# Side-chain substitutions in a minibinder for an SDR family oxidoreductase

The starting design is a 94-residue helical minibinder that rests its third and fourth helices against an SDR family NAD(P)-dependent oxidoreductase from a Geminicoccaceae bacterium. All structures and effects on binding described here are computed, not measured.

Target sequence: MPDATLKDRVLLVTGASRGIGRAVALAAAREGAQVVAVARTKAALEELDDDLRAEGHALTLLPLDLKDGDAVDRLGPSLYHRFGRLDGLVHAAAEHGPLTPTWQLDPKALEATVALHAFSAQRLIRTLDPVLKAGEGGAAVFLKDADVPPGTPFMAAYAAAKAALEAVVQAYAAELATPRLRVRLHDPGPTGTRLWQARYPGRPIAEQATPDERAPAILDLLRGG

Starting binder: SESDKLQAHLNREVAKRPPKEGIEEVKKLIRQFLRKQGISERNVEMAVALFEYLVEQSRKVAKDGKDLEPNQIINIIKQAMKYIRTLVKKAKAQ

Predicted starting complex, target first:
Amino acid sequence: MPDATLKDRVLLVTGASRGIGRAVALAAAREGAQVVAVARTKAALEELDDDLRAEGHALTLLPLDLKDGDAVDRLGPSLYHRFGRLDGLVHAAAEHGPLTPTWQLDPKALEATVALHAFSAQRLIRTLDPVLKAGEGGAAVFLKDADVPPGTPFMAAYAAAKAALEAVVQAYAAELATPRLRVRLHDPGPTGTRLWQARYPGRPIAEQATPDERAPAILDLLRGG
Amino acid sequence: SESDKLQAHLNREVAKRPPKEGIEEVKKLIRQFLRKQGISERNVEMAVALFEYLVEQSRKVAKDGKDLEPNQIINIIKQAMKYIRTLVKKAKAQ
Repeated sequence: MPDATLKDRVLLVTGASRGIGRAVALAAAREGAQVVAVARTKAALEELDDDLRAEGHALTLLPLDLKDGDAVDRLGPSLYHRFGRLDGLVHAAAEHGPLTPTWQLDPKALEATVALHAFSAQRLIRTLDPVLKAGEGGAAVFLKDADVPPGTPFMAAYAAAKAALEAVVQAYAAELATPRLRVRLHDPGPTGTRLWQARYPGRPIAEQATPDERAPAILDLLRGG
Repeated sequence: SESDKLQAHLNREVAKRPPKEGIEEVKKLIRQFLRKQGISERNVEMAVALFEYLVEQSRKVAKDGKDLEPNQIINIIKQAMKYIRTLVKKAKAQ
């Protein structure tokens, strides 16, 4: 076991039902963290919980649509009431959006993609800022994606969503006065996920690092790295 | 549906050809299909461009240096068909 652990830390992980979010929730719970796992798909959260219960660990499951602003707004008060603090956030919820020429992009699809990544991040910051600051120090980790910069053809929705996320998070990071709350934009690198497969359908997912292989770097950020 | 029949037809044509010939046949058949659906030439060429883009992106990230196999082209067709179906759906709604 590493010298620094996440034992008894209270962590919120979005996108916890699959991909990198799932891998982070698993790894953190195995280290003894109290993980609040957020995702839309209740059944997938229950499968994750079942796997961890077989190992003697438990999650707090929160089936929630991050595009439901009222539900997100209630997270901060609920976490404060239940735990008194929040030691970390990992915002790993993601969707790719359609691959389409920009003038053919459905405005509702663009809106949904930006809302999941960026608007939800702003609401999470708004509701969680007090509970993140209530502890002795914490980390808020947001996932960026260097593989799809602005200007990538056919991917306007995803690129816009990630660019908006980065802008919001960078502003928050620049505004913090306290060194104890750390805000990180982290690129996990190419990872064998459904997002990768949408962009590279001619390549096997197995050619890329697994989500489990990407989780340790994110846990390091939560510890203090 | 006609889009489902197109996808199945594209898959069959790719499976019986060398990859380079399969890719060219797919582009030809996409053009023919979309033109019959009344899709503008601009959007026909964008559907072909998306397919070509996915072929080239899949080649560029190949770690083993190997060119595409028929099954991999079939996966690319599946992704491109998502956009093609939206074009057909919009044309029927008008």

Below, residues numbered 99 or higher belong to the target, and lower numbers to the binder. Helix 3 runs from target W103 past F154 to the loop spanning Y200 to R203. Helix 4 lies alongside it, touching P201, G202 and the stretch around Q104. Each round is compared with the baseline, the best design so far.

## Round 1: S58→D

Q: What does an acidic residue do at position 58 of helix 3?

A: Predicted binding is improved. Serine hydrogen-bonds to the backbone of target G202. Aspartate keeps that bond, adds hydrogen bonds and a salt bridge with R203, and packs against Y200. Its negative charge appears well matched to the arginine. D58 enters the baseline.

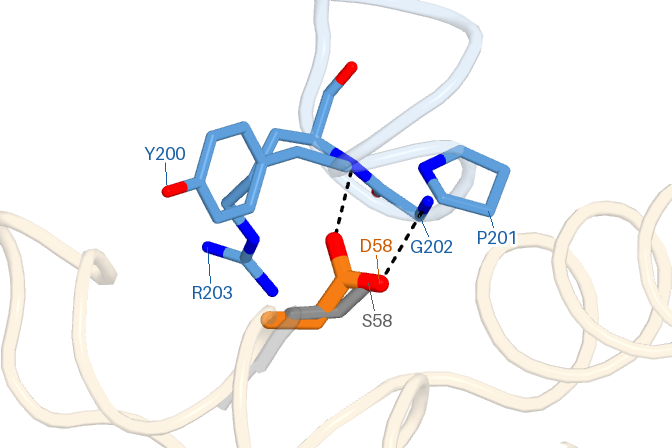
S58→D beside target Y200, P201, G202 and R203, with the old side chain gray, the new one orange and target residues blue. Throughout, dashed lines are the polar contacts of just the one model drawn; the text goes by what most predictions agree on, which may be fewer bonds.

## Round 2: Y83→F

Q: Does the hydroxyl of Y83, on helix 4, matter?

A: Predicted binding is unchanged. Phenylalanine still lies against target T100, P101 and Q104 but cannot hydrogen-bond to Q104. Binder K90 picks up such a bond, which may compensate. Y83 stays.

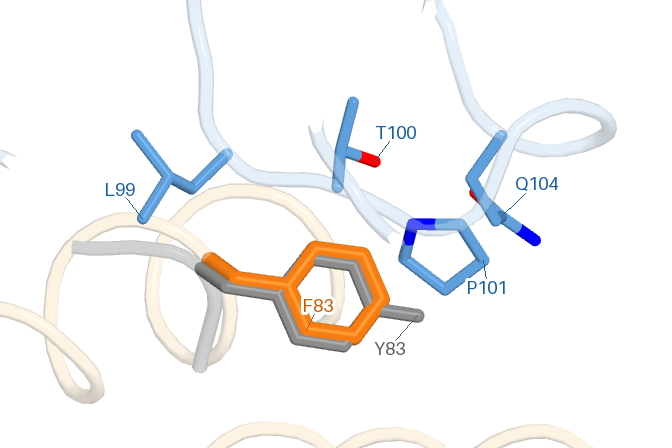
Y83→F near target L99, T100, P101 and Q104.

## Round 3: L54→M/Q57→E

Q: How does this pair of helix 3 substitutions fare?

A: It ranks lower and is dropped. Methionine contacts target L99 where leucine contacted P201, and binder Y53 loses M155. Glutamate touches Y200 as glutamine did, but adds a charge. Either substitution could be responsible.

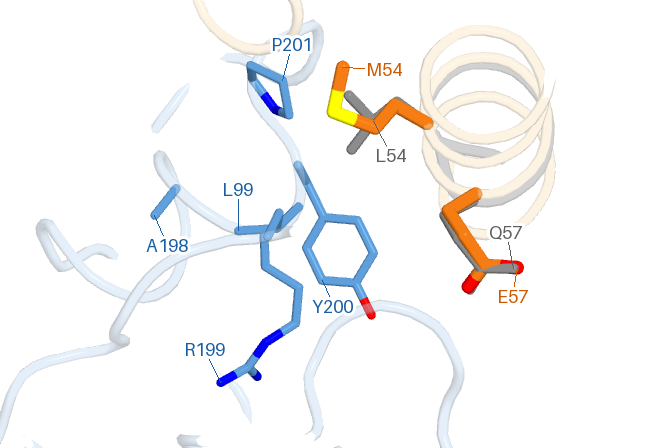
L54→M/Q57→E with target L99, A198, R199, Y200 and P201.

## Round 4: L50→N

Q: What happens with a polar amide at position 50 of helix 3?

A: Computed binding goes down. Leucine sits against target L99 and F154, whereas asparagine reaches only F154, and binder Y53 loses M155. This hydrophobic patch probably offers a polar group little in return for shedding water. L50 is retained.

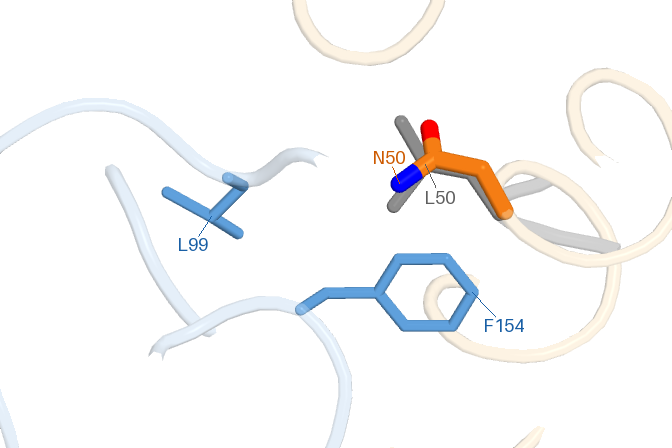
L50→N next to target L99 and F154.

## Round 5: A62→Q/L87→Q

Q: What follows from glutamines at loop position 62 and helix 4 position 87?

A: The modelled interface deteriorates. The original residues only graze target R203 and Q104, respectively, and the glutamines hydrogen-bond to them. However, binder D58 loses a backbone hydrogen bond to R203, and K63 loses its bond to the E207 backbone. The new bonds may come at the expense of existing ones. Neither substitution is kept.

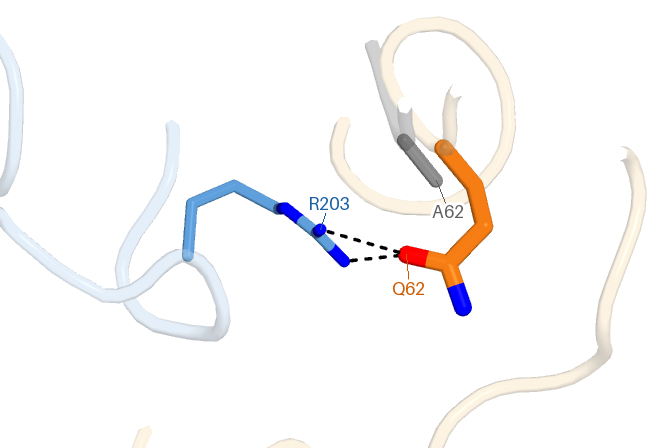
A62→Q beside target R203.

## Round 6: D58→L

Q: How does leucine compare with aspartate at position 58?

A: Predicted binding is sharply reduced. Leucine touches target G202 and R203, but the salt bridge, hydrogen bonds and Y200 contact disappear. Serine and aspartate both hydrogen-bond to this loop, suggesting that it needs a polar partner here. D58 remains.

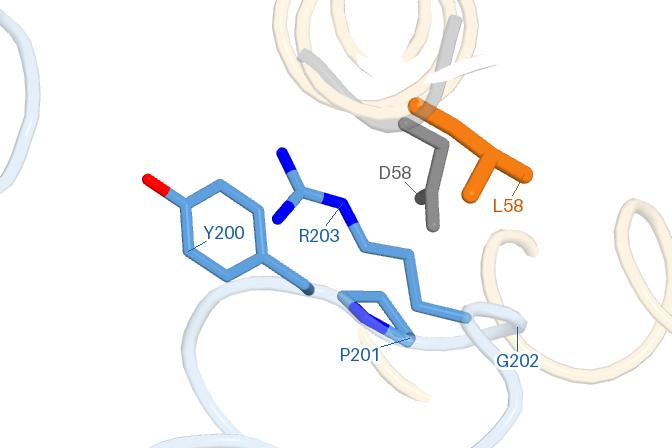
D58→L with target Y200, P201, G202 and R203.

## Round 7: A62→W

Q: What does a large aromatic side chain do in the loop between helices 3 and 4?

A: It comes out ahead in the prediction. Alanine only brushes target R203, while tryptophan lies against W196, R203, E207 and Q208. Binder D64 gains a salt bridge to R203, and N75 a hydrogen bond to the G202 backbone. The broad ring likely covers enough unused surface to outweigh lost contacts, including L50 with L99 and L54 with P201. W62 is carried forward.

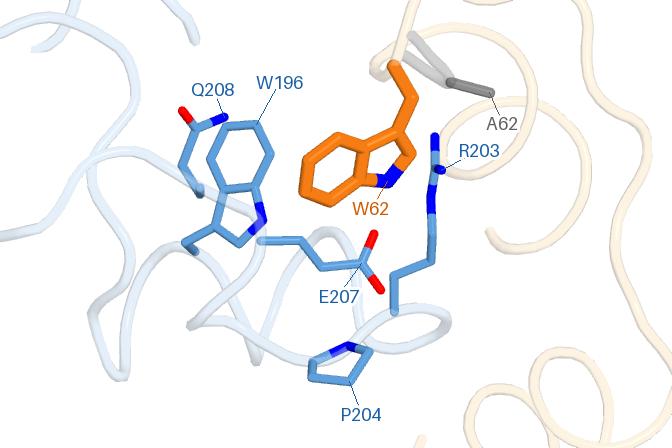
A62→W among target W196, R203, P204, E207 and Q208.

## Round 8: A93→K

Q: Does a positive charge at the end of helix 4 make a difference?

A: Computed binding holds level. Neither alanine nor lysine makes lasting contact with the target, so the charge seems to lack a partner. A93 stays.

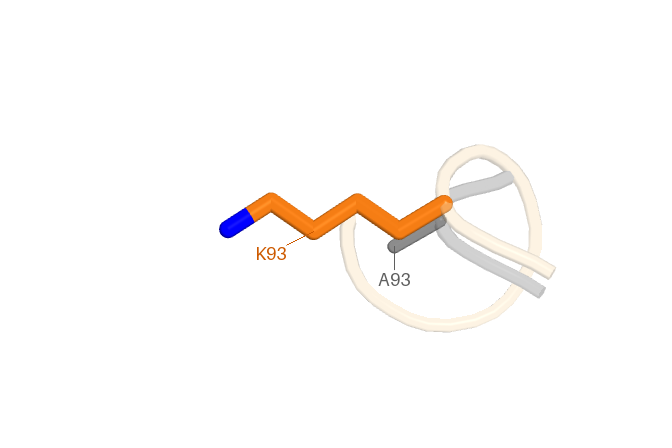
A93→K, with no target residue close enough to draw.

## Round 9: Q32→E

Q: What about a negative charge on helix 2?

A: The design ranks about the same, plausibly because both the amide and the acid sit away from the interface. The baseline keeps Q32.

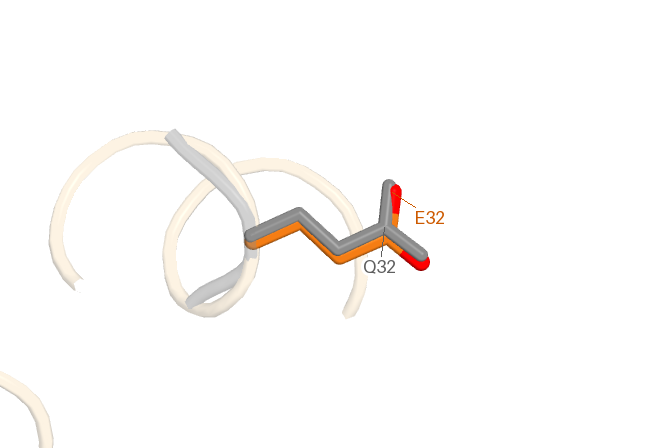
Q32→E, with no target residue within drawing range.

## Round 10: V61→A

Q: What is the effect of trimming V61 on helix 3?

A: The variant comes out behind in the prediction. Valine touches target W196 and Y200, but alanine reaches only Y200, and binder W62 loses Q208. Valine's branches probably fill space against the two aromatic rings, so the smaller residue leaves a gap. V61 is retained.

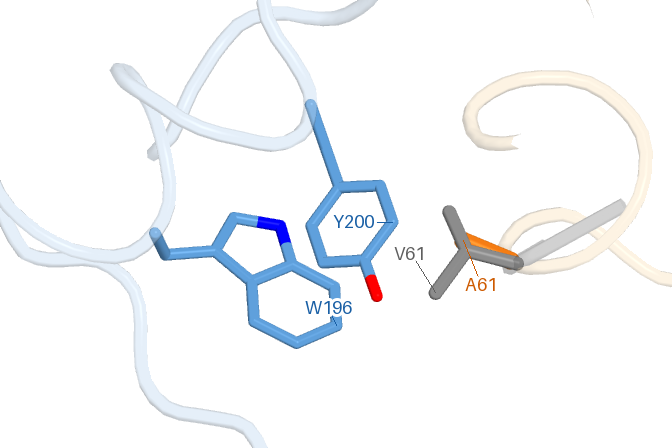
V61→A beside target W196 and Y200.

## Round 11: R12→K/R85→K

Q: Does it matter which basic residue occupies these positions on helices 1 and 4?

A: Predicted binding is essentially unchanged. The charges are preserved, and neither position engages the target before or after. Both arginines stay.

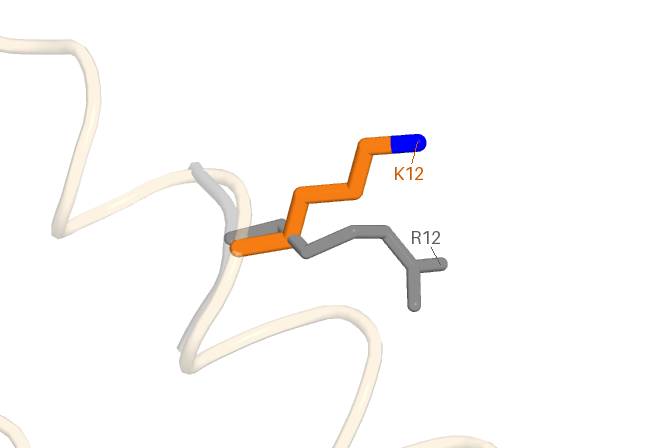
R12→K, with no target residue near enough to show.

## Round 12: L87→T

Q: How does a smaller, polar residue fare at position 87?

A: The prediction stays about level. Threonine, like leucine, only skims target Q104, so little packing seems to be at stake. Binder K90 gains a hydrogen bond to the Q104 backbone without evident benefit. L87 remains.

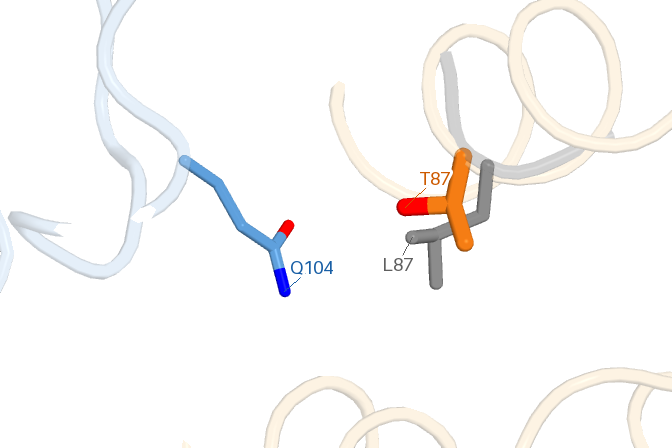
L87→T near target Q104.

## Round 13: I76→L

Q: What happens when isoleucine gives way to its isomer on helix 4?

A: Predicted binding is reduced. Both side chains rest on target P201, and binder N75 even gains contact with that proline. The contacts do not explain the decline, though the different branching might affect the fit. I76 stays.

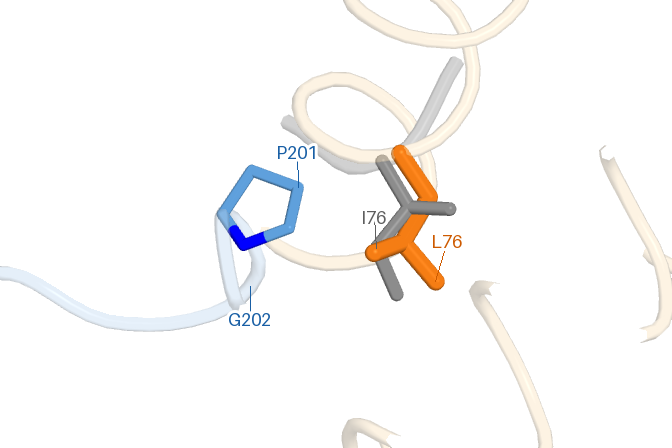
I76→L beside target P201 and G202.

## Round 14: P70→S/R85→K

Q: What do these two helix 4 substitutions change?

A: Computed binding is much the same. Serine allows more backbone freedom than proline, and lysine conserves the charge, but neither site holds a contact with the target in either design. The pair is not adopted.

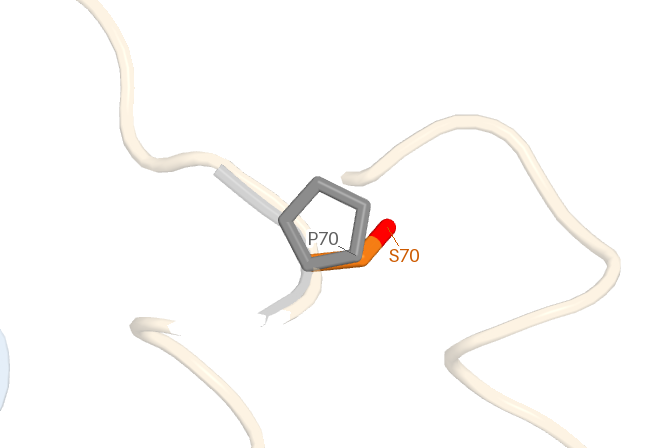
P70→S, with no target residue close enough to appear.

## Round 15: Y83→L

Q: Does position 83 need an aromatic ring?

A: Predicted binding is unchanged. Leucine keeps target T100 and P101 but loses Q104, which binder L87 and K90 now engage. Together with round 2, this suggests that several bulky hydrophobic side chains can serve here. Y83 is retained.

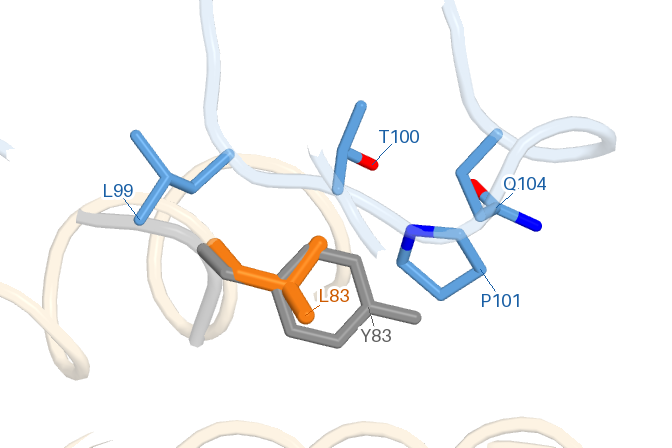
Y83→L with target L99, T100, P101 and Q104.

## Round 16: R42→L/L87→H

Q: How do leucine on helix 3 and histidine on helix 4 fare together?

A: The modelled interface deteriorates badly. Leucine touches target W103 as arginine did, and position 87 trades a faint contact with Q104 for one with T100. Binder M46 loses F154, and D58 loses Y200. Arginine's charge may have favored the tryptophan ring, but the two effects cannot be separated. Both substitutions are discarded.

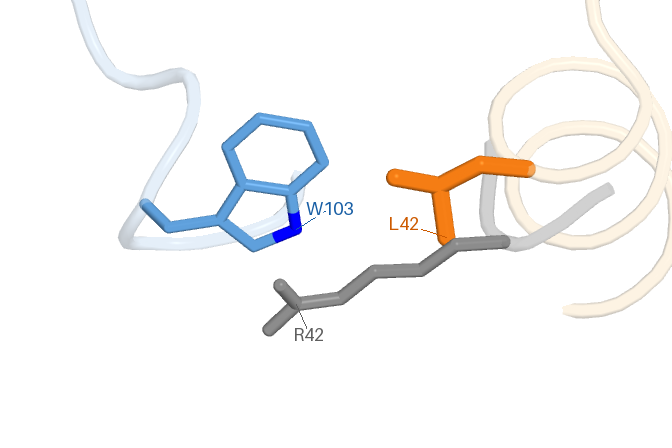
R42→L beside target W103.

## Round 17: M46→G/Q57→A

Q: What results from shrinking two side chains on helix 3?

A: Computed binding goes up. Glycine gives up most of methionine's contact with target P101, W103 and F154, while alanine still touches Y200. Binder L50 regains L99, and N43 and L87 settle against Q104. Less bulk may let the helices seat better, though neither substitution can be credited alone. Both join the baseline.

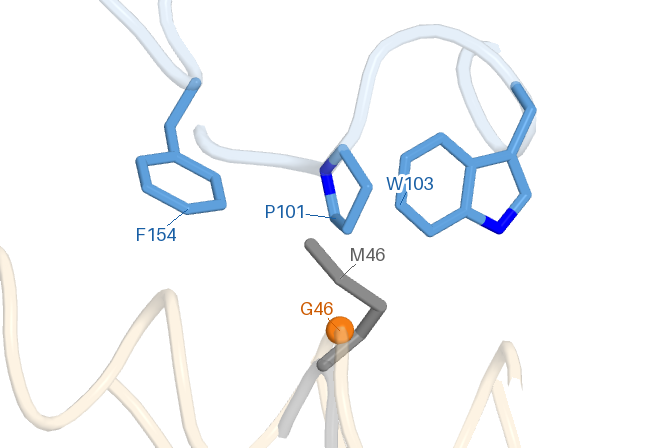
M46→G near target P101, W103 and F154.

## Round 18: L50→D

Q: What does a carboxylate do at position 50?

A: The design ranks far lower, and the prediction cannot place it reliably on the target, so its contacts are unknown. Burying a charge where leucine meets target L99 and F154 would likely be costly, consistent with the result for asparagine. L50 stays.

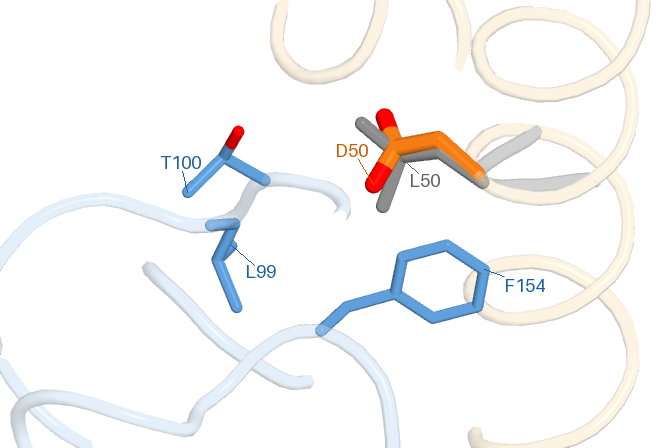
L50→D laid onto the earlier design's pose, with target L99, T100 and F154.

## The resulting design

The best design overall carries M46→G/Q57→A/S58→D/A62→W. It ranks far higher than the starting design, and its interface is predicted with confidence.

Final binder: SESDKLQAHLNREVAKRPPKEGIEEVKKLIRQFLRKQGISERNVEGAVALFEYLVEADRKVWKDGKDLEPNQIINIIKQAMKYIRTLVKKAKAQ

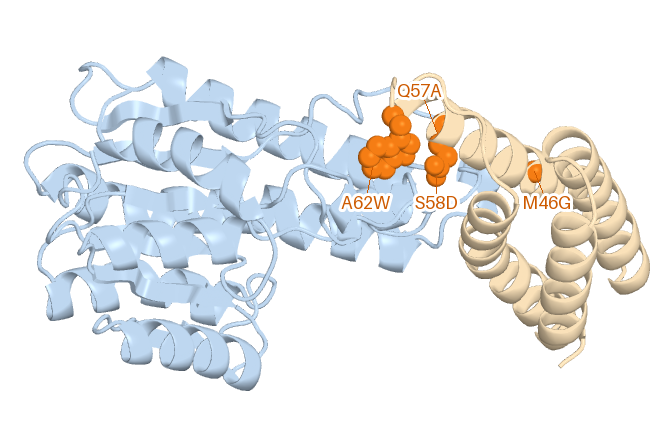
The whole final complex, with the target pale blue, the binder pale orange and side chains that differ from the start as orange spheres.

## What this target wants from a binder

Around the target's Y200 to R203 loop, the predictions favor polar contacts flanked by close packing. Binder position 58 does best with aspartate, which in the final model hydrogen-bonds to the G202 backbone while D64 supplies the salt bridge to R203. Tryptophan at 62 covers W196, R203, E207 and Q208. Valine is preferred to alanine at 61, and isoleucine to leucine at 76.

Against target L99 and F154, the predictions favor hydrophobic leucine at binder position 50. Small residues at 46 and 57 are favored as a pair. Position 83 accepts tyrosine, phenylalanine or leucine against T100 and P101, and the substitutions tried away from the interface make little difference.

The predictions argue most strongly against leucine at 58, aspartate at 50 and the combination R42→L/L87→H. They also disfavor asparagine at 50, L54→M/Q57→E and A62→Q/L87→Q, the last a reminder that new hydrogen bonds need not improve a modelled interface.